# Engineering a nanobody against the AbiEi antitoxin C-terminal domain-containing protein

The target was a bacterial AbiEi antitoxin C-terminal domain-containing protein, or possibly one domain of it: MNNKEKIRISNIEKTIIDCLTYPRYCGGITEIAKGIWIVKDKLDYKTLLNYVNRQNKNVVAKRLGYLLELLNIGDSNIILGLKKYVRDRYDLFDPTLSVKRIDRNSWRLIDNVGQKQIKNIIRF

The starting binder was a nanobody (VHH) of 123 residues: QVQLQESGGGLVQAGGSLRLSCTASGRTSSIKMMGWFRQAPGKDREFVAAIAWDGYLKDNAGSVKGRFTISRDNAKNTVYLQMNSLKPEDTAVYYCAAGLTYDYGDEDYYDYWGQGTQVTVSS

Modelled complex:
């Protein structure tokens, strides 16, 4: 029996983090946000934060934190953990979109998507 | 596939100027971002400047701000790096890079790389 096959159970947290690392492979930030919203009740926020720490990229932590706040999900522990990655440098929220929109926020992201686009995902 | 060819490197005295060129060929319609990086001997490759293909964004590393200017000519699929007030610490191999996204400040964001052109600034 192959131990890797037993470990390869569904891992939505890793998929989310991989998509936030390379948004172009997942259709951009809006599609990633839709994916997060669909699975929101199954997310393990400690596992999410652990994968962010393994990736160790500031931009991934910032994208996740801003998305969690816009979608109004997550808890104070993951938000505090993600805020530790915020430095002086600004990064793009969605690297698949041109920087025609320049809305800066406390996560040190340039929001080139727009908050309404993400908040409209919330149907209830 | 995208190929990148740098040109314009050479030896120059401190305080002088050089202009680097980078021409893209192949499947260039997918390019979103063009950038310049440099690597001095014994150091990691570092960001120098980038310009979005659509013209809405350009940026420079702080160490070259005010001295280097990036520009583009989309009709020729070419980007330029005008380097003024050169210093010995600007001595490096300069690499052109092309990205398929608008991320720009890290070498990991770029999908295609040129072979590099040497710039040497004598004191």
């Amino acid at each position: 029996m192959n131990n890797k096959e037993k470990i390869r159970i569904s891992n939505i947290e890793k998929t989310i983090i991989d998509c936030l690392t390379y948004p172009r492979y997942c259709g951009g930030i809006t599609e990633i946000a839709k994916g997060i919203w669909i699975v929101k009740d199954k997310l393990d926020y400690k596992t999410l934060l652990n994968y962010v720490n393994r990736q160790n990229k500031n931009v991934v932590a910032k994208r996740l934190g801003y998305l969690l706040e816009l979608l109004n999900i997550g808890d104070s522990n993951i938000i505090l953990g993600l805020k530790k990655y915020v430095r002086d440098r600004y990064d793009l929220f969605d690297p698949t979109l041109s920087v025609k929109r320049i809305d800066r926020n406390s996560w040190r992201l340039i929001d080139n998507v727009g908050q309404k686009q993400i908040k409209n995902i919330i149907r209830f | 596939q995208v190929q990148l060819q740098e040109s314009g490197g050479g030896l120059v005295q401190a305080g002088g100027s050089l202009r680097l060129s980078c021409t893209a060929s192949g499947r260039t319609s997918s390019i979103k971002m063009m950038g310049w990086f440099r690597q001095a001997p014994g150091k990691d490759r570092e960001f120098v400047a980038a310009i979005a293909w659509d013209g809405y964004l350009k940026d420079n590393a702080g160490s070259v701000k005010g001295r280097f200017t990036i520009s583009r000519d989309n009709a020729k699929n070419t980007v330029y790096l005008q380097m003024n007030s050169l210093k010995p610490e600007d001595t490096a191999v300069y690499y052109c890079a092309a990205g398929l996204t608008y991320d720009y400040g890290d070498e990991d964001y770029y999908d295609y790389w040129g072979q590099g052109t040497q710039v040497t600034v004598s004191s």

The site on the target combined helical residues (Thr21, Arg24, Val59, Val60 and Arg63) with loop residues (Tyr22, Lys57, Arg89 to Leu92, Pro95 to Lys100, and Ile110), mixing positive charges with hydrophobic and polar groups. Residues are numbered sequentially along each chain, not by an antibody scheme.

Every structure and binding outcome described here was computed rather than measured. Each round mutated the nanobody's complementarity-determining regions (CDRs) and compared the variant with the running best. At first this was the starting design, which could not be placed on the target with confidence.

Round 1. The mutation p.Asp54Ser replaced an acidic CDR2 residue, whose contacts were unknown, with a small neutral one. It was predicted to diminish binding and was dropped. The variant also lacked a reliable pose, so no contact could explain the loss.

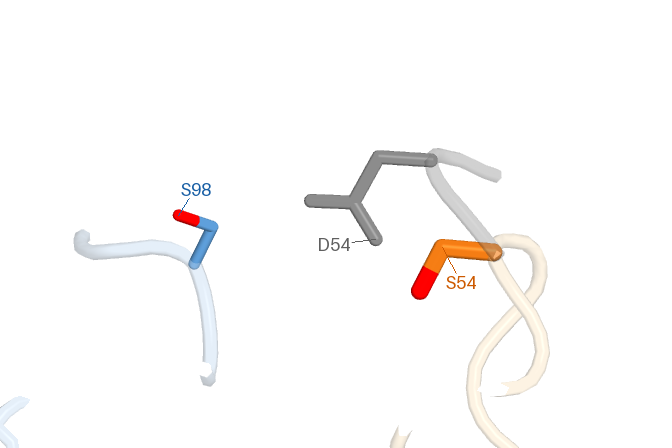
Close-up of p.Asp54Ser with target Ser98, showing the old side chain in gray, the new one in orange and the target residue in blue. Here and below, any dashes link polar atoms that lie close in one sampled model; the text follows the consensus of the predictions, so the two can differ.

Round 2. In CDR3, p.Tyr102Leu exchanged an aromatic residue with no established partners for an aliphatic one. Predicted binding diminished, and Tyr102 stayed. The broad, flat ring may have offered something leucine could not, although the complex remained too uncertain to show what.

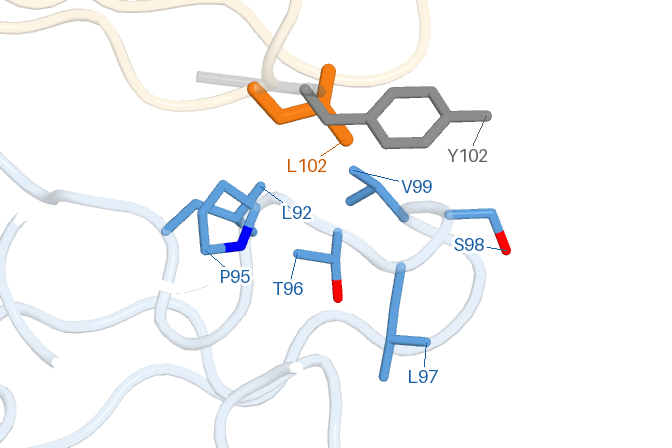
The mutation p.Tyr102Leu with target Leu92 and Pro95 to Val99.

Round 3. Leu57 in CDR2, likewise without known contacts, was shortened by p.Leu57Val. The change was predicted to diminish binding and was set aside. Valine's shorter reach or its branching next to the backbone might have been responsible, but no dependable pose supported either idea.

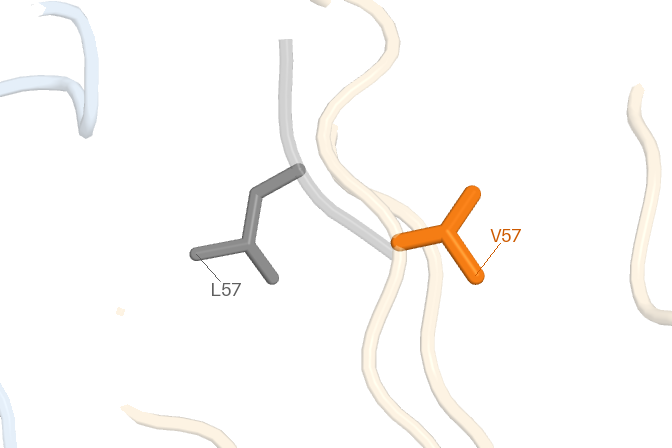
The mutation p.Leu57Val, with the old binder laid onto the new pose and no target residue close enough to draw.

Round 4. The mutation p.Tyr102Phe removed only the hydroxyl from binder Tyr102, whose partners were still undefined. Predicted binding was essentially unchanged, and the running best kept tyrosine. Placement remained uncertain, but the contrast with leucine suggested that the ring mattered more than the hydroxyl.

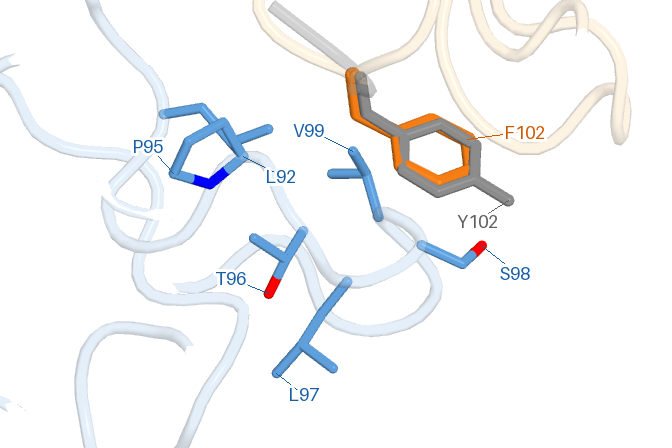
The mutation p.Tyr102Phe with target Leu92 and Pro95 to Val99.

Round 5. The same exchange was made in CDR2 by p.Tyr56Phe, at another tyrosine with no assignable contacts. It left predicted binding about level and was not adopted. This hydroxyl also seemed dispensable, though a comparison of two uncertain complexes was weak evidence.

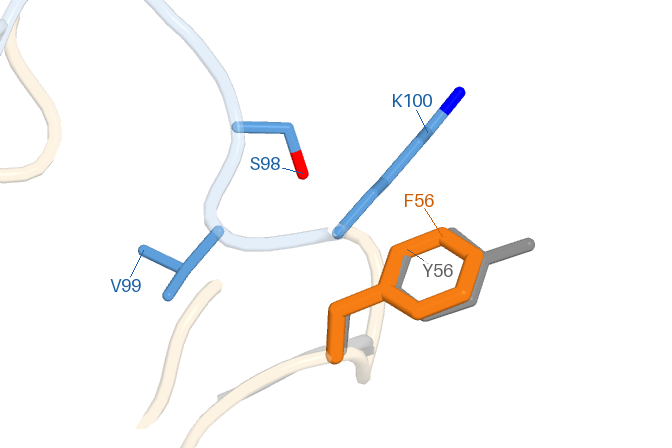
The mutation p.Tyr56Phe with target Ser98, Val99 and Lys100.

Round 6. In CDR3, p.Asp103Gln put a longer, neutral amide in place of an aspartate whose surroundings were unresolved. Binding was predicted to diminish, so Asp103 remained. No trustworthy pose emerged, but losing a negative charge could plausibly be costly at a site rich in arginine and lysine.

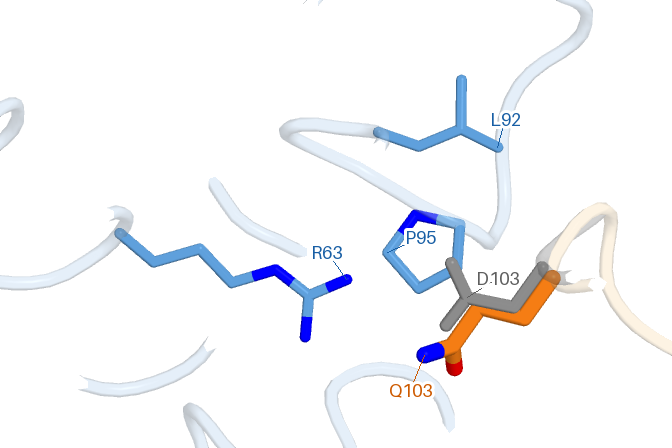
The mutation p.Asp103Gln with target Arg63, Leu92 and Pro95.

Round 7. The same aspartate gave way to a compact, hydroxyl-bearing residue in p.Asp103Thr. This too was predicted to diminish binding and was discarded. Contacts again could not be assigned, but losses with two differently shaped neutral residues pointed to charge as the likely cause.

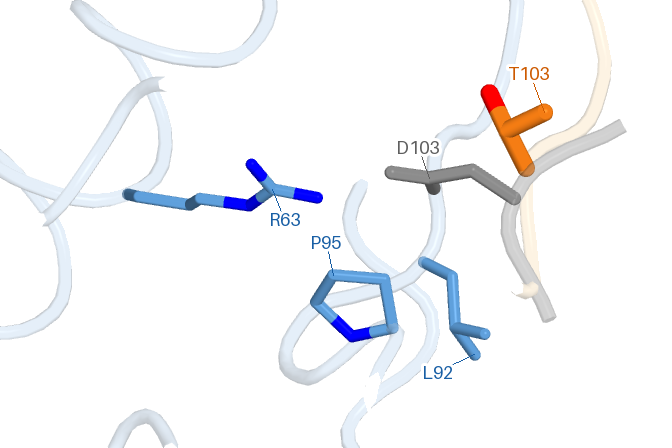
The mutation p.Asp103Thr with target Arg63, Leu92 and Pro95.

Round 8. The mutation p.Thr101Arg introduced a long, positive side chain at a CDR3 threonine with no known partners. The prediction was for diminished binding, and the starting design remained the running best. Bulk, repulsion from the basic site or the loss of threonine itself could have contributed; the model was too uncertain to distinguish them.

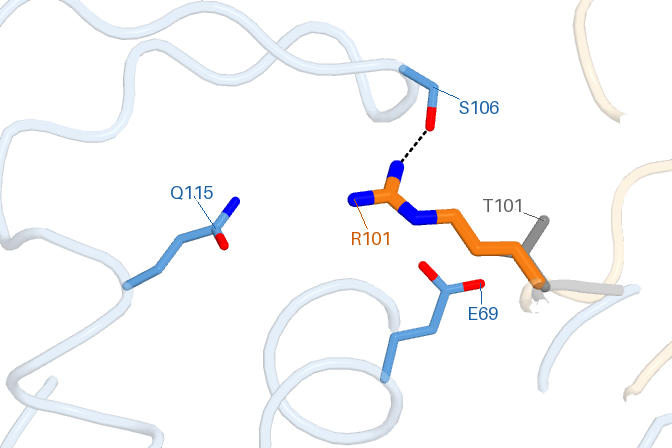
The mutation p.Thr101Arg with target Glu69, Ser106 and Gln115, the old binder laid onto the new pose.

Round 9. Binder Leu57, still without defined contacts, received a polar aromatic ring through p.Leu57His. This was predicted to boost binding, and the variant became the running best. The nanobody now had a credible pose, with His57 resting against target Val99. A flat imidazole may have suited this position better than the branched aliphatic chains of leucine and valine.

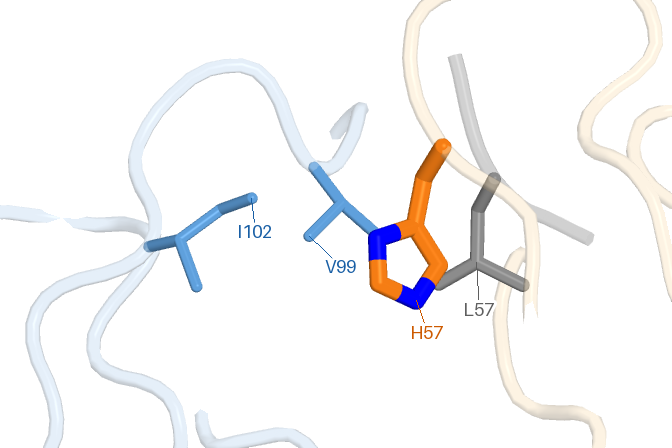
The mutation p.Leu57His with target Val99 and Ile102.

Round 10. Two mutations were combined, p.Tyr56Ile in CDR2 and p.Tyr109Arg in CDR3. In the running best, Tyr56 lay against target Lys100, while Tyr109 only grazed target Val59, Arg89 and Asp91. The pair was predicted to diminish binding sharply, and neither was kept. The pose became unreliable again. Removing a ring from Lys100 or adding positive charge near Arg89 could each have hurt, but their effects could not be separated.

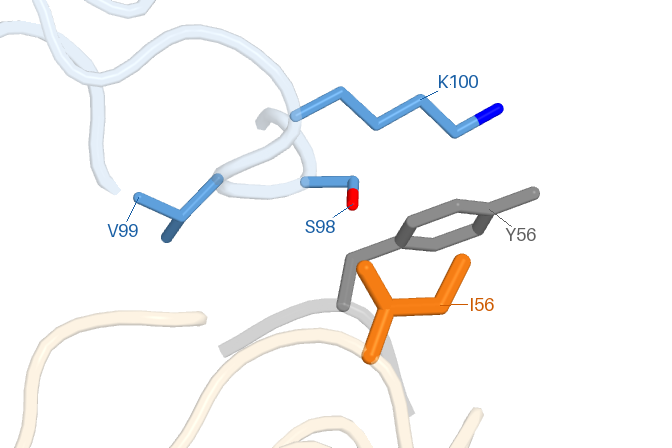
The mutation p.Tyr56Ile with target Ser98, Val99 and Lys100, the variant laid onto the earlier design's pose.

Round 11. The single mutation p.Tyr56Gln replaced the ring lying against target Lys100 with a flexible amide. Predicted binding diminished greatly, so Tyr56 was retained. The variant could no longer be placed with confidence. Since phenylalanine had been tolerated in the starting design, the position probably needed an aromatic face against the hydrocarbon portion of the lysine.

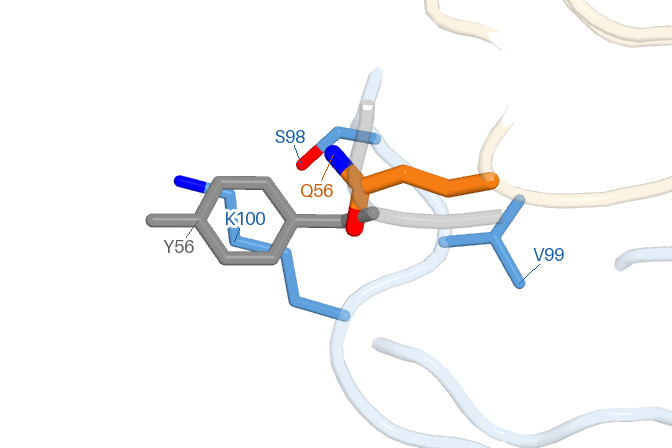
The mutation p.Tyr56Gln with target Ser98, Val99 and Lys100.

Round 12. CDR3 received p.Asp103Glu and p.Gly105Trp together. Asp103 had formed a salt bridge with target Arg63 and leaned on Pro95, whereas Gly105 had scarcely reached target Arg89. The pair was predicted to boost binding greatly, and both joined His57 in the running best. Glu103 preserved the contacts of the aspartate. Trp105 packed against target Arg89 and Asp91 and formed hydrogen bonds to Asp91 and the Tyr90 backbone. Elsewhere, binder Tyr109 gained a hydrogen bond to the backbone of target Thr21 and settled against Tyr22. The indole may have filled space that glycine left empty, and the longer acid may have let the loop adjust, but neither mutation was tested alone.

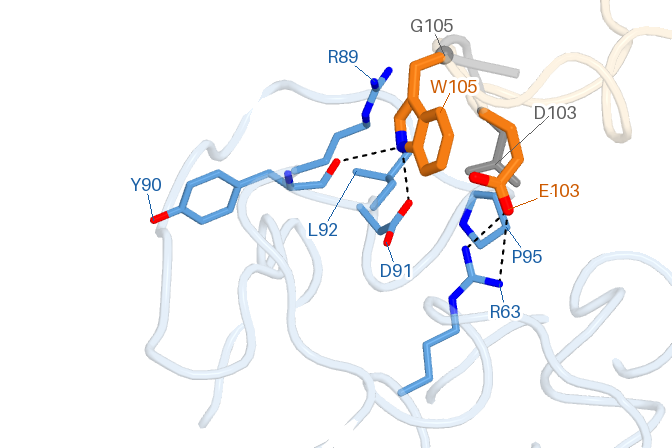
The mutations p.Asp103Glu and p.Gly105Trp with target Arg63, Arg89 to Leu92, and Pro95.

Round 13. The mutations p.Tyr102Trp and p.Tyr109Ser enlarged one CDR3 ring and removed another. Tyr102 had lain along target Pro95, Thr96, Leu97 and Ser98, sharing a backbone-to-backbone hydrogen bond with Pro95. Tyr109 had hydrogen-bonded to the backbone of target Thr21 and contacted Tyr22 and Lys57. Together they were predicted to diminish binding severely, and both tyrosines stayed. No reliable pose survived. Tryptophan may have crowded the target loop, and serine was probably too short to replace tyrosine's contacts, though either change might have dominated.

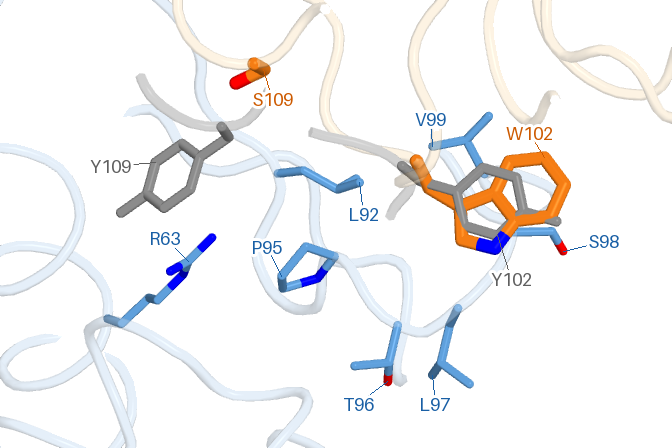
The p.Tyr102Trp and p.Tyr109Ser variant with target Arg63, Leu92 and Pro95 to Val99.

Round 14. Binder Thr101 sat against target Arg24 and Pro95, and p.Thr101Val swapped its hydroxyl for a methyl group. Despite the similar shape, binding was predicted to diminish steeply, and the mutation was rejected. Confidence in the pose was lost. Packing alone did not explain this result. With arginine also disfavored, the hydroxyl may have supported the CDR3 conformation or suited the polar surroundings.

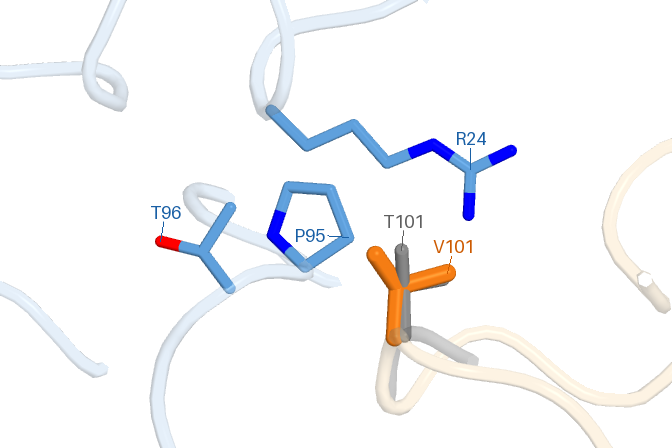
The mutation p.Thr101Val with target Arg24, Pro95 and Thr96.

Round 15. The mutation p.Tyr104Trp enlarged a CDR3 residue that had hydrogen-bonded to the backbone of target Tyr90. It was predicted to boost binding and entered the running best. Trp104 gave up that bond and nestled against target Leu92 and Ile110. Covering these hydrophobic side chains with the larger indole probably outweighed the lost polar contact.

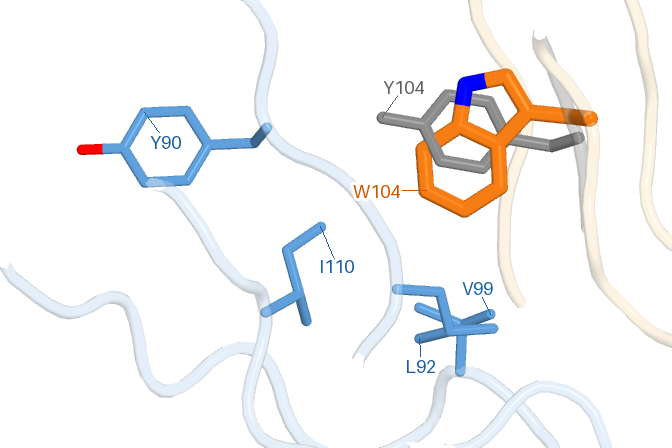
The mutation p.Tyr104Trp with target Tyr90, Leu92, Val99 and Ile110.

The best design overall carried p.Leu57His, p.Asp103Glu, p.Tyr104Trp and p.Gly105Trp. Its interface was modelled with confidence, and its predicted binding far exceeded that of the starting design.

Its sequence was: QVQLQESGGGLVQAGGSLRLSCTASGRTSSIKMMGWFRQAPGKDREFVAAIAWDGYHKDNAGSVKGRFTISRDNAKNTVYLQMNSLKPEDTAVYYCAAGLTYEWWDEDYYDYWGQGTQVTVSS

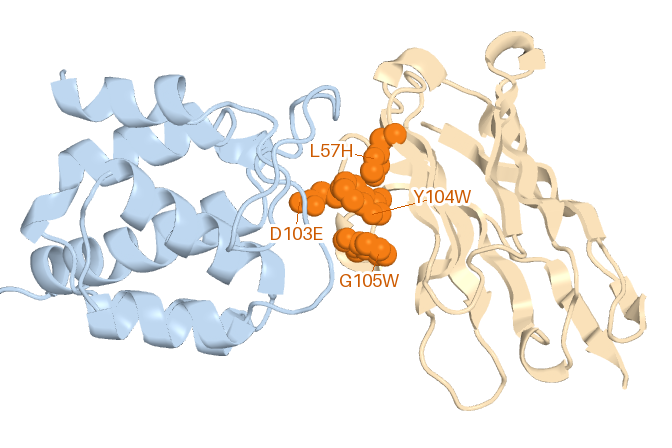
The whole final complex, with the target in pale blue, the binder in pale orange and the side chains that differ from the start as orange spheres.

The predictions favored a binder that met this target's positive charges with acids and its loops with rings. In CDR3, Glu103 paired with target Arg63, Asp106 and Asp108 with Lys57, and Asp111 with Arg24, although only position 103 was varied among these. The favored CDR3 aromatics were Tyr102 along target Pro95 to Ser98, Trp104 on Leu92 and Ile110, Trp105 at Arg89 to Asp91, and Tyr109 at Thr21 and Tyr22. Binder position 101 was best served by small, polar threonine. In CDR2, the models favored Asp54 hydrogen-bonding to target Ser98, an aromatic residue at 56 against Lys100, and His57 against Val99.

The predictions argued against neutralizing binder position 103, removing the rings at 56 or 102, placing serine at 54 or valine at 57, and replacing Thr101 with valine or arginine. Tryptophan at 102 and arginine or serine at 109 also warranted caution, although each was disfavored only as part of a pair.